The target is a DUF1844 domain-containing protein from a Desulfobacteraceae bacterium, possibly a single domain of it. Its sequence is: MKKDTDGRENGAAKETARPPLPEVNFSSFIFSLSSTALFHLGEIADPQTGEKKQDLPLAKHSIDTLGMLREKTKGNLSREEEKFLESILTELRLRYVKLTK

The site combines a largely hydrophobic helical surface with neighboring loops. The binder is an antibody Fv, which starts as: VH: QVQLVQSGGGVVQPGRSLKLSCLASGYDFETYWTNWVKQRPGRGLEWIGRILPQSDKIHYNQDFKDRFTISRDKSKNTLYLQMNSLRPEDTAVYYCAREINFSLLDWGQGTLVTVSS VL: DIQMTQSPSTLSASVGDRVTITCKASENIGLLLSWYQQKPGKAPKLLIYGASILETGVPSRFSGSGSGTDFTLTISSLQPDDFATYYCGQTFDDSVTFGQGTKVEVK

Structure prediction before any mutation:
């Protein structure tokens, strides 16, 4: 693996053409987790395989993970982050209940 | 760097066919949906369809499914839009765009197709 | 298919104005809504994904809100670079559909 630092020698050839990593922030992380839950609810296709299938135990697990994050971050989120997480949980829980009735 | 380089456009007569190309580089071509989007002059964006190259799974807008075919060549990192029985209303700029985070982040430069007698 | 209805179709505004564009989905798409900006002769540019998450490099005067069926794009203080056409787009399930667009032009 080549090391790319100022003033340092790079070794063997690097893998070509990696796109820049996306910016890390709370909302993009939560959005990623919500997409996993939607996939397990059977609402959207898996972005990696294109397959669509329902797995309600895994959906519940994903939704509960988001619920846990809400509790652990209580008092530490910006107003926008808090509203976003609440919207995600409300939406996902509603969809889950509709599918398990 | 992510690039989508488009080619294959031009001026054609009604009733003819045309095949557009979208060459992908700078990322793992096979693992992302790539979309085709049409835009007529002075009009909005109209989705044609998308393909996931690793599975060859394709979704189409029903309005285009009868005349347009999406395909890919994995060995060339290239996506295709085959357009058959072209009509004047197919005159448009055609874009390919990589889907990430359920959105179209990386766009090709667009290819103009003009259908005119 | 999920229809996306934008309003208004055209909006005249001055630099410094607060601009609001709305988008309504014909069915519940959760948060799978994006906003795009397009200038003449150029490809669209992603501004916002996940209804409210700003794409890298997008100025903070842009914000998105909403969930389910009703969504809003807001430009808090319009700049000269913001005169453009804006589209919402959904990627829920097996289809992608766009609103018809909102042209923001100089008053």
């Amino acid at each position: 693996m080549k090391k790319d630092t100022d003033g340092r020698e790079n070794g063997a050839a690097k893998e070509t053409a990696r796109p820049p990593l996306p910016e890390v922030n709370f909302s993009s992380f939560i959005f990623s987790l919500s997409s996993t839950a939607l996939f397990h609810l059977g609402e959207i296709a898996d972005p990696q395989t294109g397959e669509k299938k329902q797995d309600l135990p895994l959906a519940k697990h994903s939704i509960d993970t988001l619920g846990m994050l809400r509790e652990k971050t209580k008092g530490n989120l910006s107003r926008e982050e808090e509203k976003f997480l609440e919207s995600i949980l409300t939406e996902l829980r509603l969809r889950y209940v509709k599918l398990t009735k | 760097q992510v690039q989508l380089v488009q080619s294959g456009g031009g001026v054609v007569q009604p009733g003819r066919s045309l095949k557009l190309s979208c060459l992908a580089s700078g990322y793992d071509f096979e693992t992302y949906w790539t979309n085709w989007v049409k835009q007529r002059p002075g009009r909005g964006l109209e989705w044609i369809g998308r393909i996931l190259p690793q599975s060859d799974k394709i979704h189409y807008n029903q309005d285009f499914k009868d005349r347009f075919t999406i395909s890919r060549d994995k060995s060339k990192n290239t996506l295709y839009l085959q357009m058959n029985s072209l009509r004047p209303e197919d005159t448009a700029v055609y874009y390919c765009a990589r889907e990430i985070n359920f959105s179209l982040l990386d766009w090709g430069q667009g290819t103009l197709v003009t259908v005119s007698s | 298919d999920i229809q996306m209805t934008q309003s208004p179709s055209t909006l005249s505004a001055s630099v410094g104005d607060r601009v609001t564009i709305t988008c309504k989905a014909s069915e519940n798409i959760g948060l799978l809504l994006s906003w795009y900006q397009q200038k003449p002769g150029k490809a669209p540019k992603l501004l916002i994904y996940g209804a409210s998450i700003l794409e890298t490099g997008v100025p903070s005067r842009f914000s998105g809100s909403g969930s389910g069926t009703d969504f809003t794009l807001t430009i808090s203080s319009l700049q000269p670079d913001d005169f453009a056409t804006y589209y919402c787009g959904q990627t829920f399930d097996d289809s992608v559909t766009f609103g018809q667009g909102t042209k923001v032009e100089v008053k």

Numbering runs sequentially along each chain rather than by an antibody scheme. Target F31, L38, F84, I88, E91 and R95 lie in helices, while E43, I44 and T49 lie in a loop. All structures and outcomes here come from calculation, with no affinity measured. Each candidate is made from and compared with the reference, the best design so far.

## Candidate 1

The swaps are W to H at heavy position 33 and F to N at light position 92. Predicted affinity falls sharply. In the reference, light F92 of CDR-L3 rests against target E43 and R95, while heavy W33 only grazes the loop. Losing aromatic surface may be the cost, but the candidate has no reliable pose to inspect.

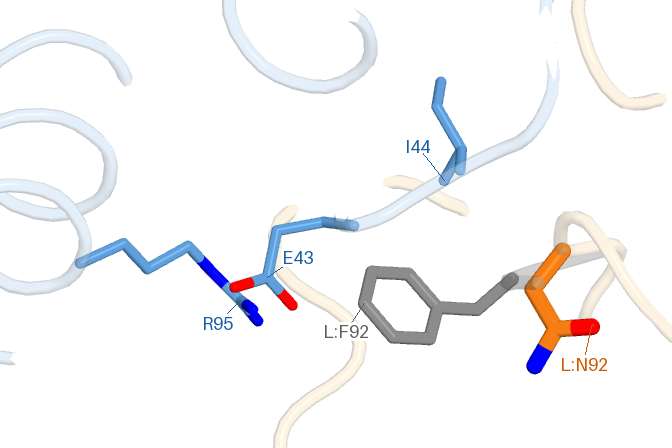
Light F to N at position 92, overlaid on the reference pose, with the old side chain gray, the new one orange and target E43, I44 and R95 blue. Only one of the repeated predictions is pictured each time, with dashes for its possible hydrogen bonds; the discussion ignores those that don't recur across predictions.

## Candidate 2

In the light chain, G to K at position 30 and D to P at position 93 are together disfavored by the calculation. Light G30 sits close to target E91 and R95, and light D93 close to target K52. Lysine might be repelled by R95, and proline might strain CDR-L3, although the modelled complex is too uncertain to tell.

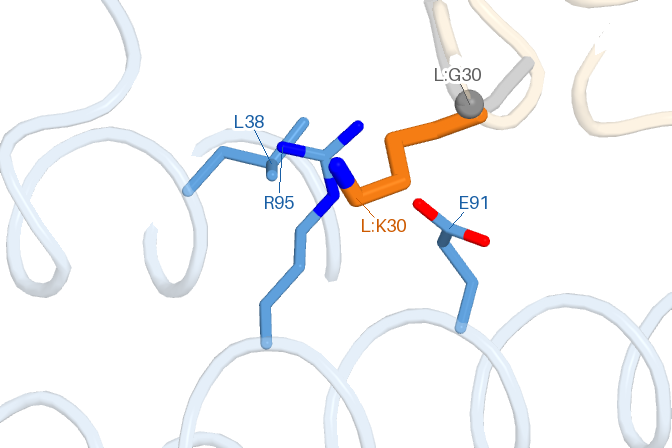
Light G to K at position 30, overlaid on the reference pose beside target L38, E91 and R95.

## Candidate 3

This candidate combines S to K at heavy position 55, F to Y at heavy position 102 and G to F at light position 30. It is predicted to bind more tightly and becomes the reference.

Where glycine offers almost no contact, light F30 in CDR-L1 lies against target S34, L38, I88, E91 and L92. Heavy K55 makes fuller contact with target T49, and heavy Y102 keeps target F31, S35 and I44 as partners. Covering the hydrophobic patch plausibly outweighs some lost contact with target R95, though no swap is tested alone.

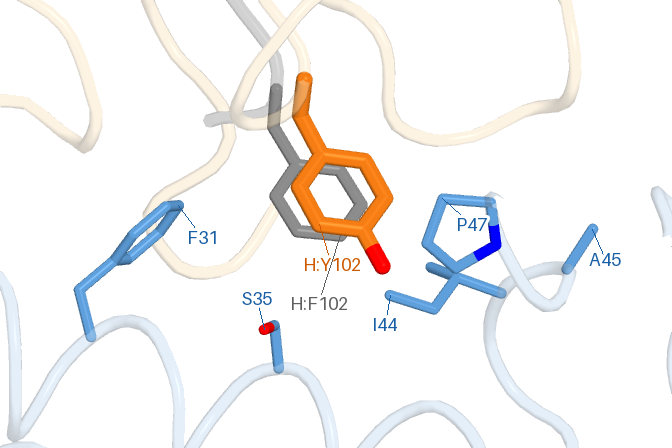
Heavy F to Y at position 102, with target F31, S35 and I44.

## Candidate 4

Y to P at heavy position 102, F to I at light position 30 and Y to N at light position 49 are predicted to be severely damaging. No dependable pose emerges. Each swap removes an interface ring, including those of heavy Y102 and light framework Y49 against target F31, so lost hydrophobic packing is a likely cause.

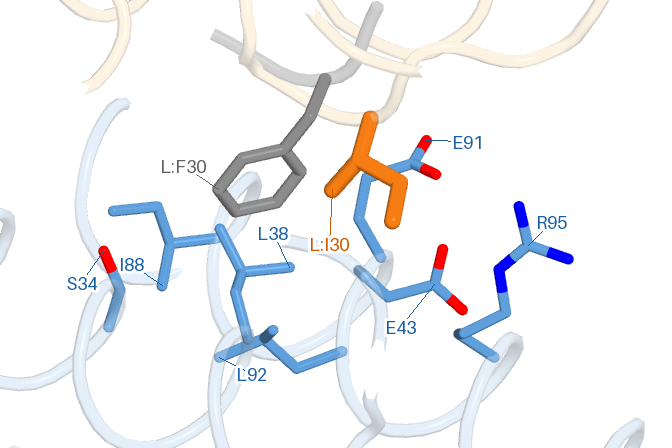
Light F to I at position 30, with target L38, I88, E91 and L92.

## Candidate 5

With Q to K at heavy position 54 and L to V at light position 31, predicted affinity rises, and both swaps are carried forward. Heavy Q54 in CDR-H2 hydrogen-bonds to the backbone of target Q48, whereas lysine finds no lasting partner. Light V31 keeps target F31 and F84 but gives up I88. Light F92 gains target L38 and R95, which may reflect better seating; the contacts at the swapped positions do not explain the gain.

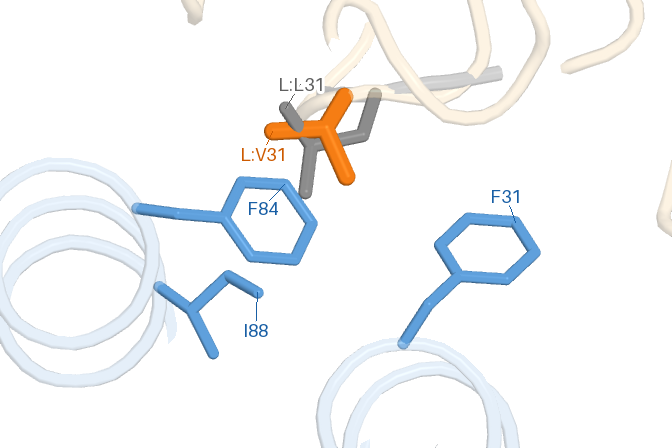
Light L to V at position 31, with target F31, F84 and I88.

## Candidate 6

The light chain's CDR-L2 takes G to M at position 50, S to I at position 52 and I to N at position 53. The calculation strongly disfavors the set and cannot place it with confidence. Light I53 ordinarily covers target S27, S28, F31 and F84. Polar asparagine probably suits those rings poorly, and methionine may crowd them.

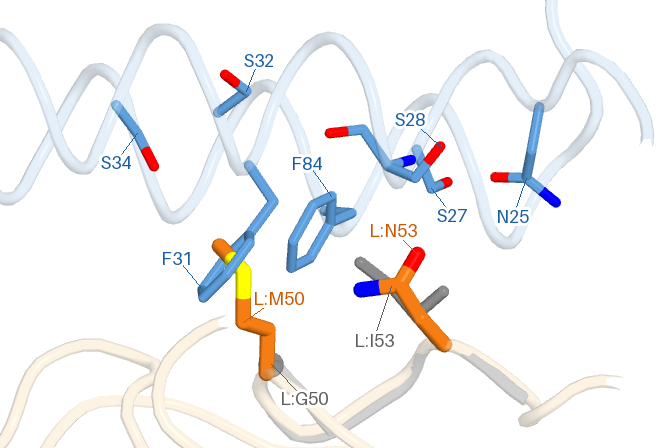
Light I to N at position 53 and G to M at position 50, overlaid on the reference pose near target S27, S28, F31 and F84.

## Candidate 7

The swaps, all light, are V to L at position 31, L to W at position 32 and G to L at position 50. This candidate is predicted to bind far more weakly. All three positions border target F31 in the reference. Since earlier references accommodate light L31, crowding at 32 or 50 seems likelier, but there is no trustworthy pose to confirm it.

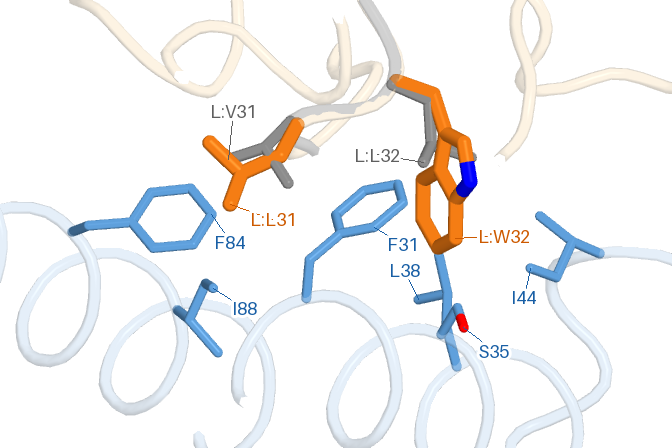
Light L to W at position 32 and V to L at position 31, overlaid on the reference pose near target F31, I44 and F84.

## Candidate 8

Y to F at heavy position 102 and V to H at light position 31 are predicted to be tolerated, with no gain, so the reference stands. Heavy F102 still meets target F31 and I44, suggesting that the ring matters more than the hydroxyl. Light H31 touches target I88 in place of F31 and F84.

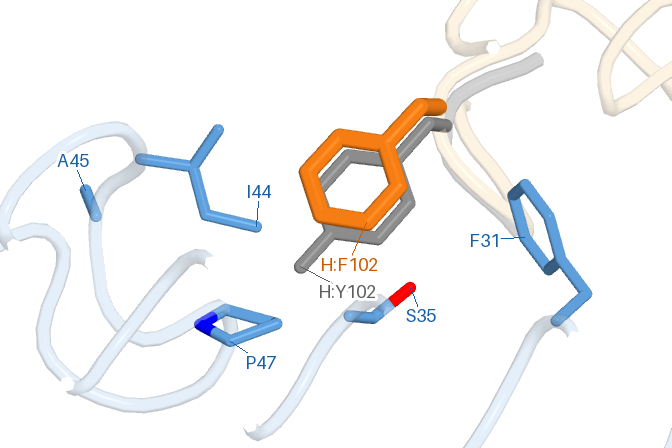
Heavy Y to F at position 102, with target F31, S35 and I44.

## Candidate 9

After G to W at heavy position 26 and F to Y at light position 30, predicted affinity is essentially unchanged, and neither swap is kept. Light Y30 retains target L38 and E91 and hydrogen-bonds to E43, but leaves S34, I88 and L92. The new bond may offset the lost packing. Heavy W26 merely brushes the target's N-terminal segment.

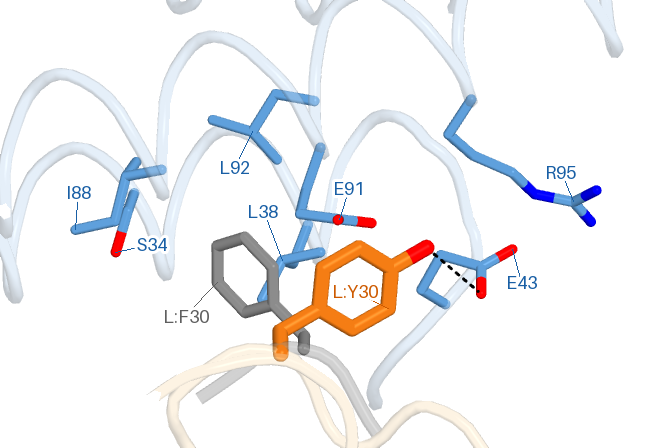
Light F to Y at position 30, with target L38, E43 and E91.

## Candidate 10

Here N to H at heavy position 101 joins F to H at light position 30 and I to K at light position 53. Predicted affinity falls steeply, and the pose is unresolved. Heavy N101 has little contact to lose. The light swaps, however, put polar groups where the reference covers target L38, I88, F31 and F84, and burying them there would probably be costly.

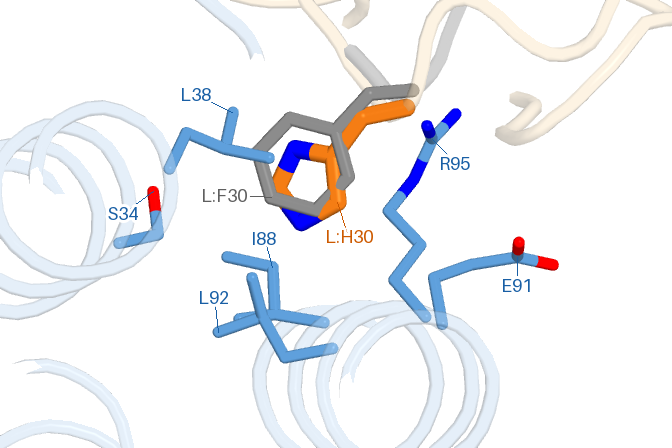
Light F to H at position 30, with target L38, I88 and L92.

## Candidate 11

Y to S at heavy position 27 and G to Y at light position 50 are disfavored by the calculation. Light Y50 meets target F31, F84 and I88 and hydrogen-bonds to S34 and the S35 backbone. Yet the binder shifts, and light V31 loses target F31 and F84. The new ring may gain its contacts at its neighbors' expense, although heavy S27, which hardly reaches the target, could also contribute.

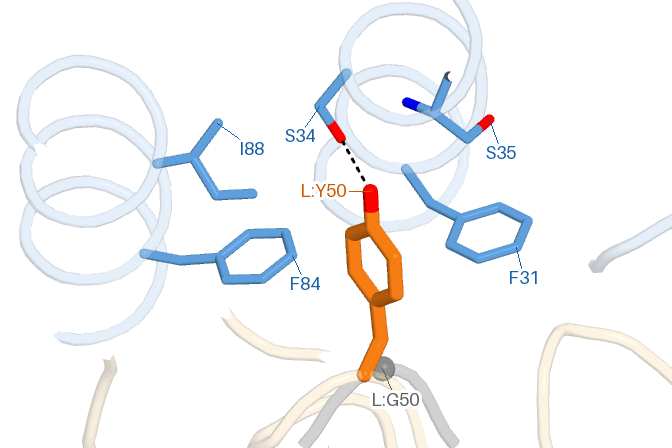
Light G to Y at position 50, with target F31, S34, S35, F84 and I88.

## Candidate 12

The swaps are L to F at heavy position 52, Y to F at heavy position 102 and S to E at light position 52. Together they are predicted to be damaging. Heavy F52 reaches target Q48 as well as T49, light E52 presses on target F84, and the pose moves. Heavy F102 keeps its partners and is tolerated in candidate 8, so suspicion falls on bulk at the loop or charge beside F84.

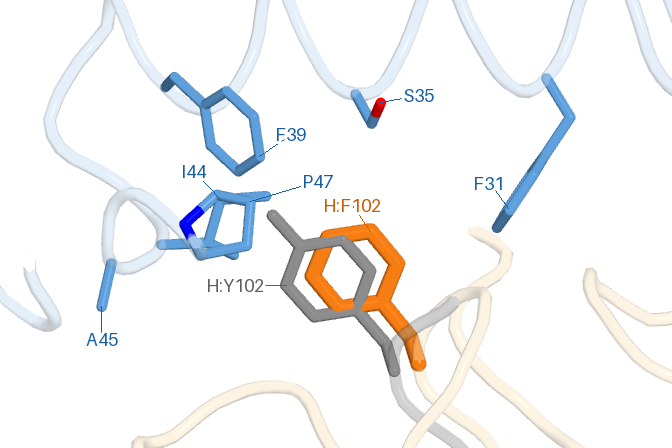
Heavy Y to F at position 102, with target F31, S35, F39 and I44.

## Candidate 13

Y to F at heavy position 32, I to G at heavy position 100 and F to K at light position 92 are favored by the calculation, and all enter the reference.

Light K92 trades packing against target L38, I44 and R95 for a salt bridge with E43. Heavy F32 in CDR-H1 settles on target P19, as does heavy V2, where the tyrosine has no stable contact. Heavy position 100 has no steady partner before or after. Charge pairing and a ring against proline are both plausible benefits, but their shares cannot be separated.

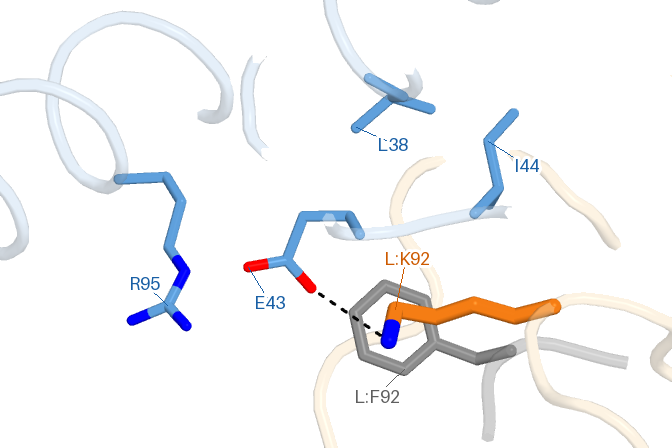
Light F to K at position 92, with target L38, E43, I44 and R95.

## Candidate 14

This candidate carries E to T at heavy position 99, S to A at light position 52 and K to Y at light position 92. Predicted affinity holds about level, and the reference stays. Light Y92 hydrogen-bonds to target E43 and leans on L38, perhaps compensating for the salt bridge. Light A52 contacts target F84, while heavy position 99 remains without a partner.

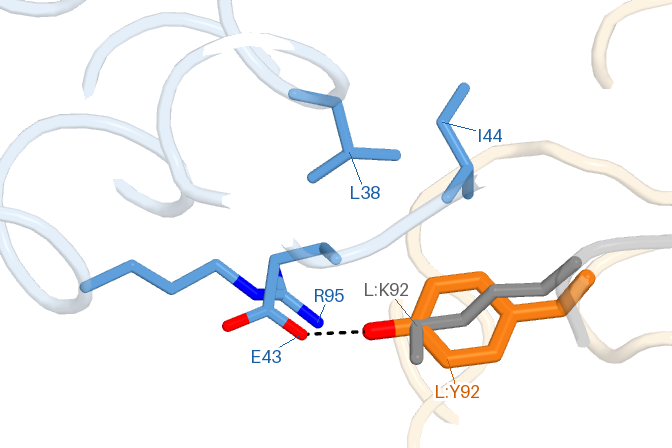
Light K to Y at position 92, with target L38 and E43.

## Candidate 15

With K to P at heavy position 55, L to F at heavy position 104 and K to F at light position 92, the design is predicted to bind more weakly. Light F92 recovers its former packing but cannot pair with target E43, which may account for the decline. Heavy P55 still touches target T49 and heavy F104 has no stable contact, though either could alter its own loop.

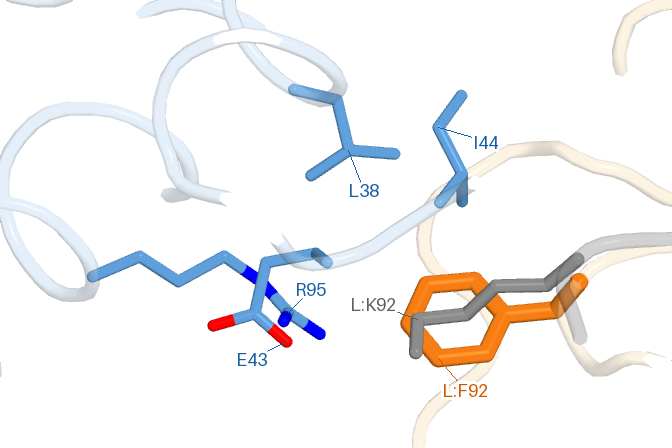
Light K to F at position 92, with target L38, E43, I44 and R95.

## Candidate 16

The swaps are G to L at heavy position 26, I to M at light position 53 and D to W at light position 94. Predicted affinity falls. Light M53 keeps isoleucine's partners, heavy L26 only skims target R18, and light W94 loses aspartate's marginal contact with target K52. These small differences leave the result unexplained.

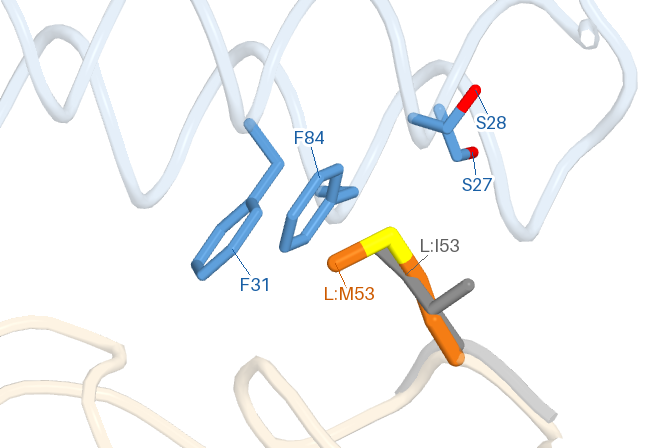
Light I to M at position 53, with target S27, S28, F31 and F84.

## The resulting design

Candidate 13 is the best overall and is predicted to bind far more tightly than the start. It carries heavy F32, K54, K55, G100 and Y102, with light F30, V31 and K92. Its sequence is: VH: QVQLVQSGGGVVQPGRSLKLSCLASGYDFETFWTNWVKQRPGRGLEWIGRILPKKDKIHYNQDFKDRFTISRDKSKNTLYLQMNSLRPEDTAVYYCAREGNYSLLDWGQGTLVTVSS VL: DIQMTQSPSTLSASVGDRVTITCKASENIFVLLSWYQQKPGKAPKLLIYGASILETGVPSRFSGSGSGTDFTLTISSLQPDDFATYYCGQTKDDSVTFGQGTKVEVK

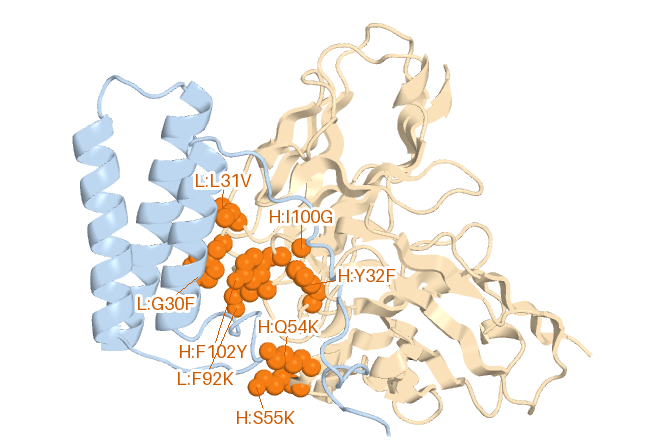
The final complex, with the target pale blue, the binder pale orange and side chains that differ from the start as orange spheres.

The predictions favor hydrophobic cover for the target's helices. Target F31 is surrounded by heavy Y102 and light V31, L32, Y49 and I53, with V31 and I53 also reaching target F84. Phenylalanine or tyrosine suits both heavy position 102 and light position 30, where the ring lies on target L38 and E91.

Around this core, the calculation prefers a partner for target E43 at light position 92, either lysine or tyrosine. In the final model, light N28 hydrogen-bonds to target E91, heavy L52, K55 and K57 hold the loop at target T49 and G50, and heavy V2, Y27, F32 and R98 gather around target P19.

Because the swaps come in groups, the cautions are inferences. The predictions favor keeping glycine at light position 50 and avoiding great bulk at light position 32. They also argue against removing the rings around target F31, and against charged or strongly polar side chains at light positions 30 and 53.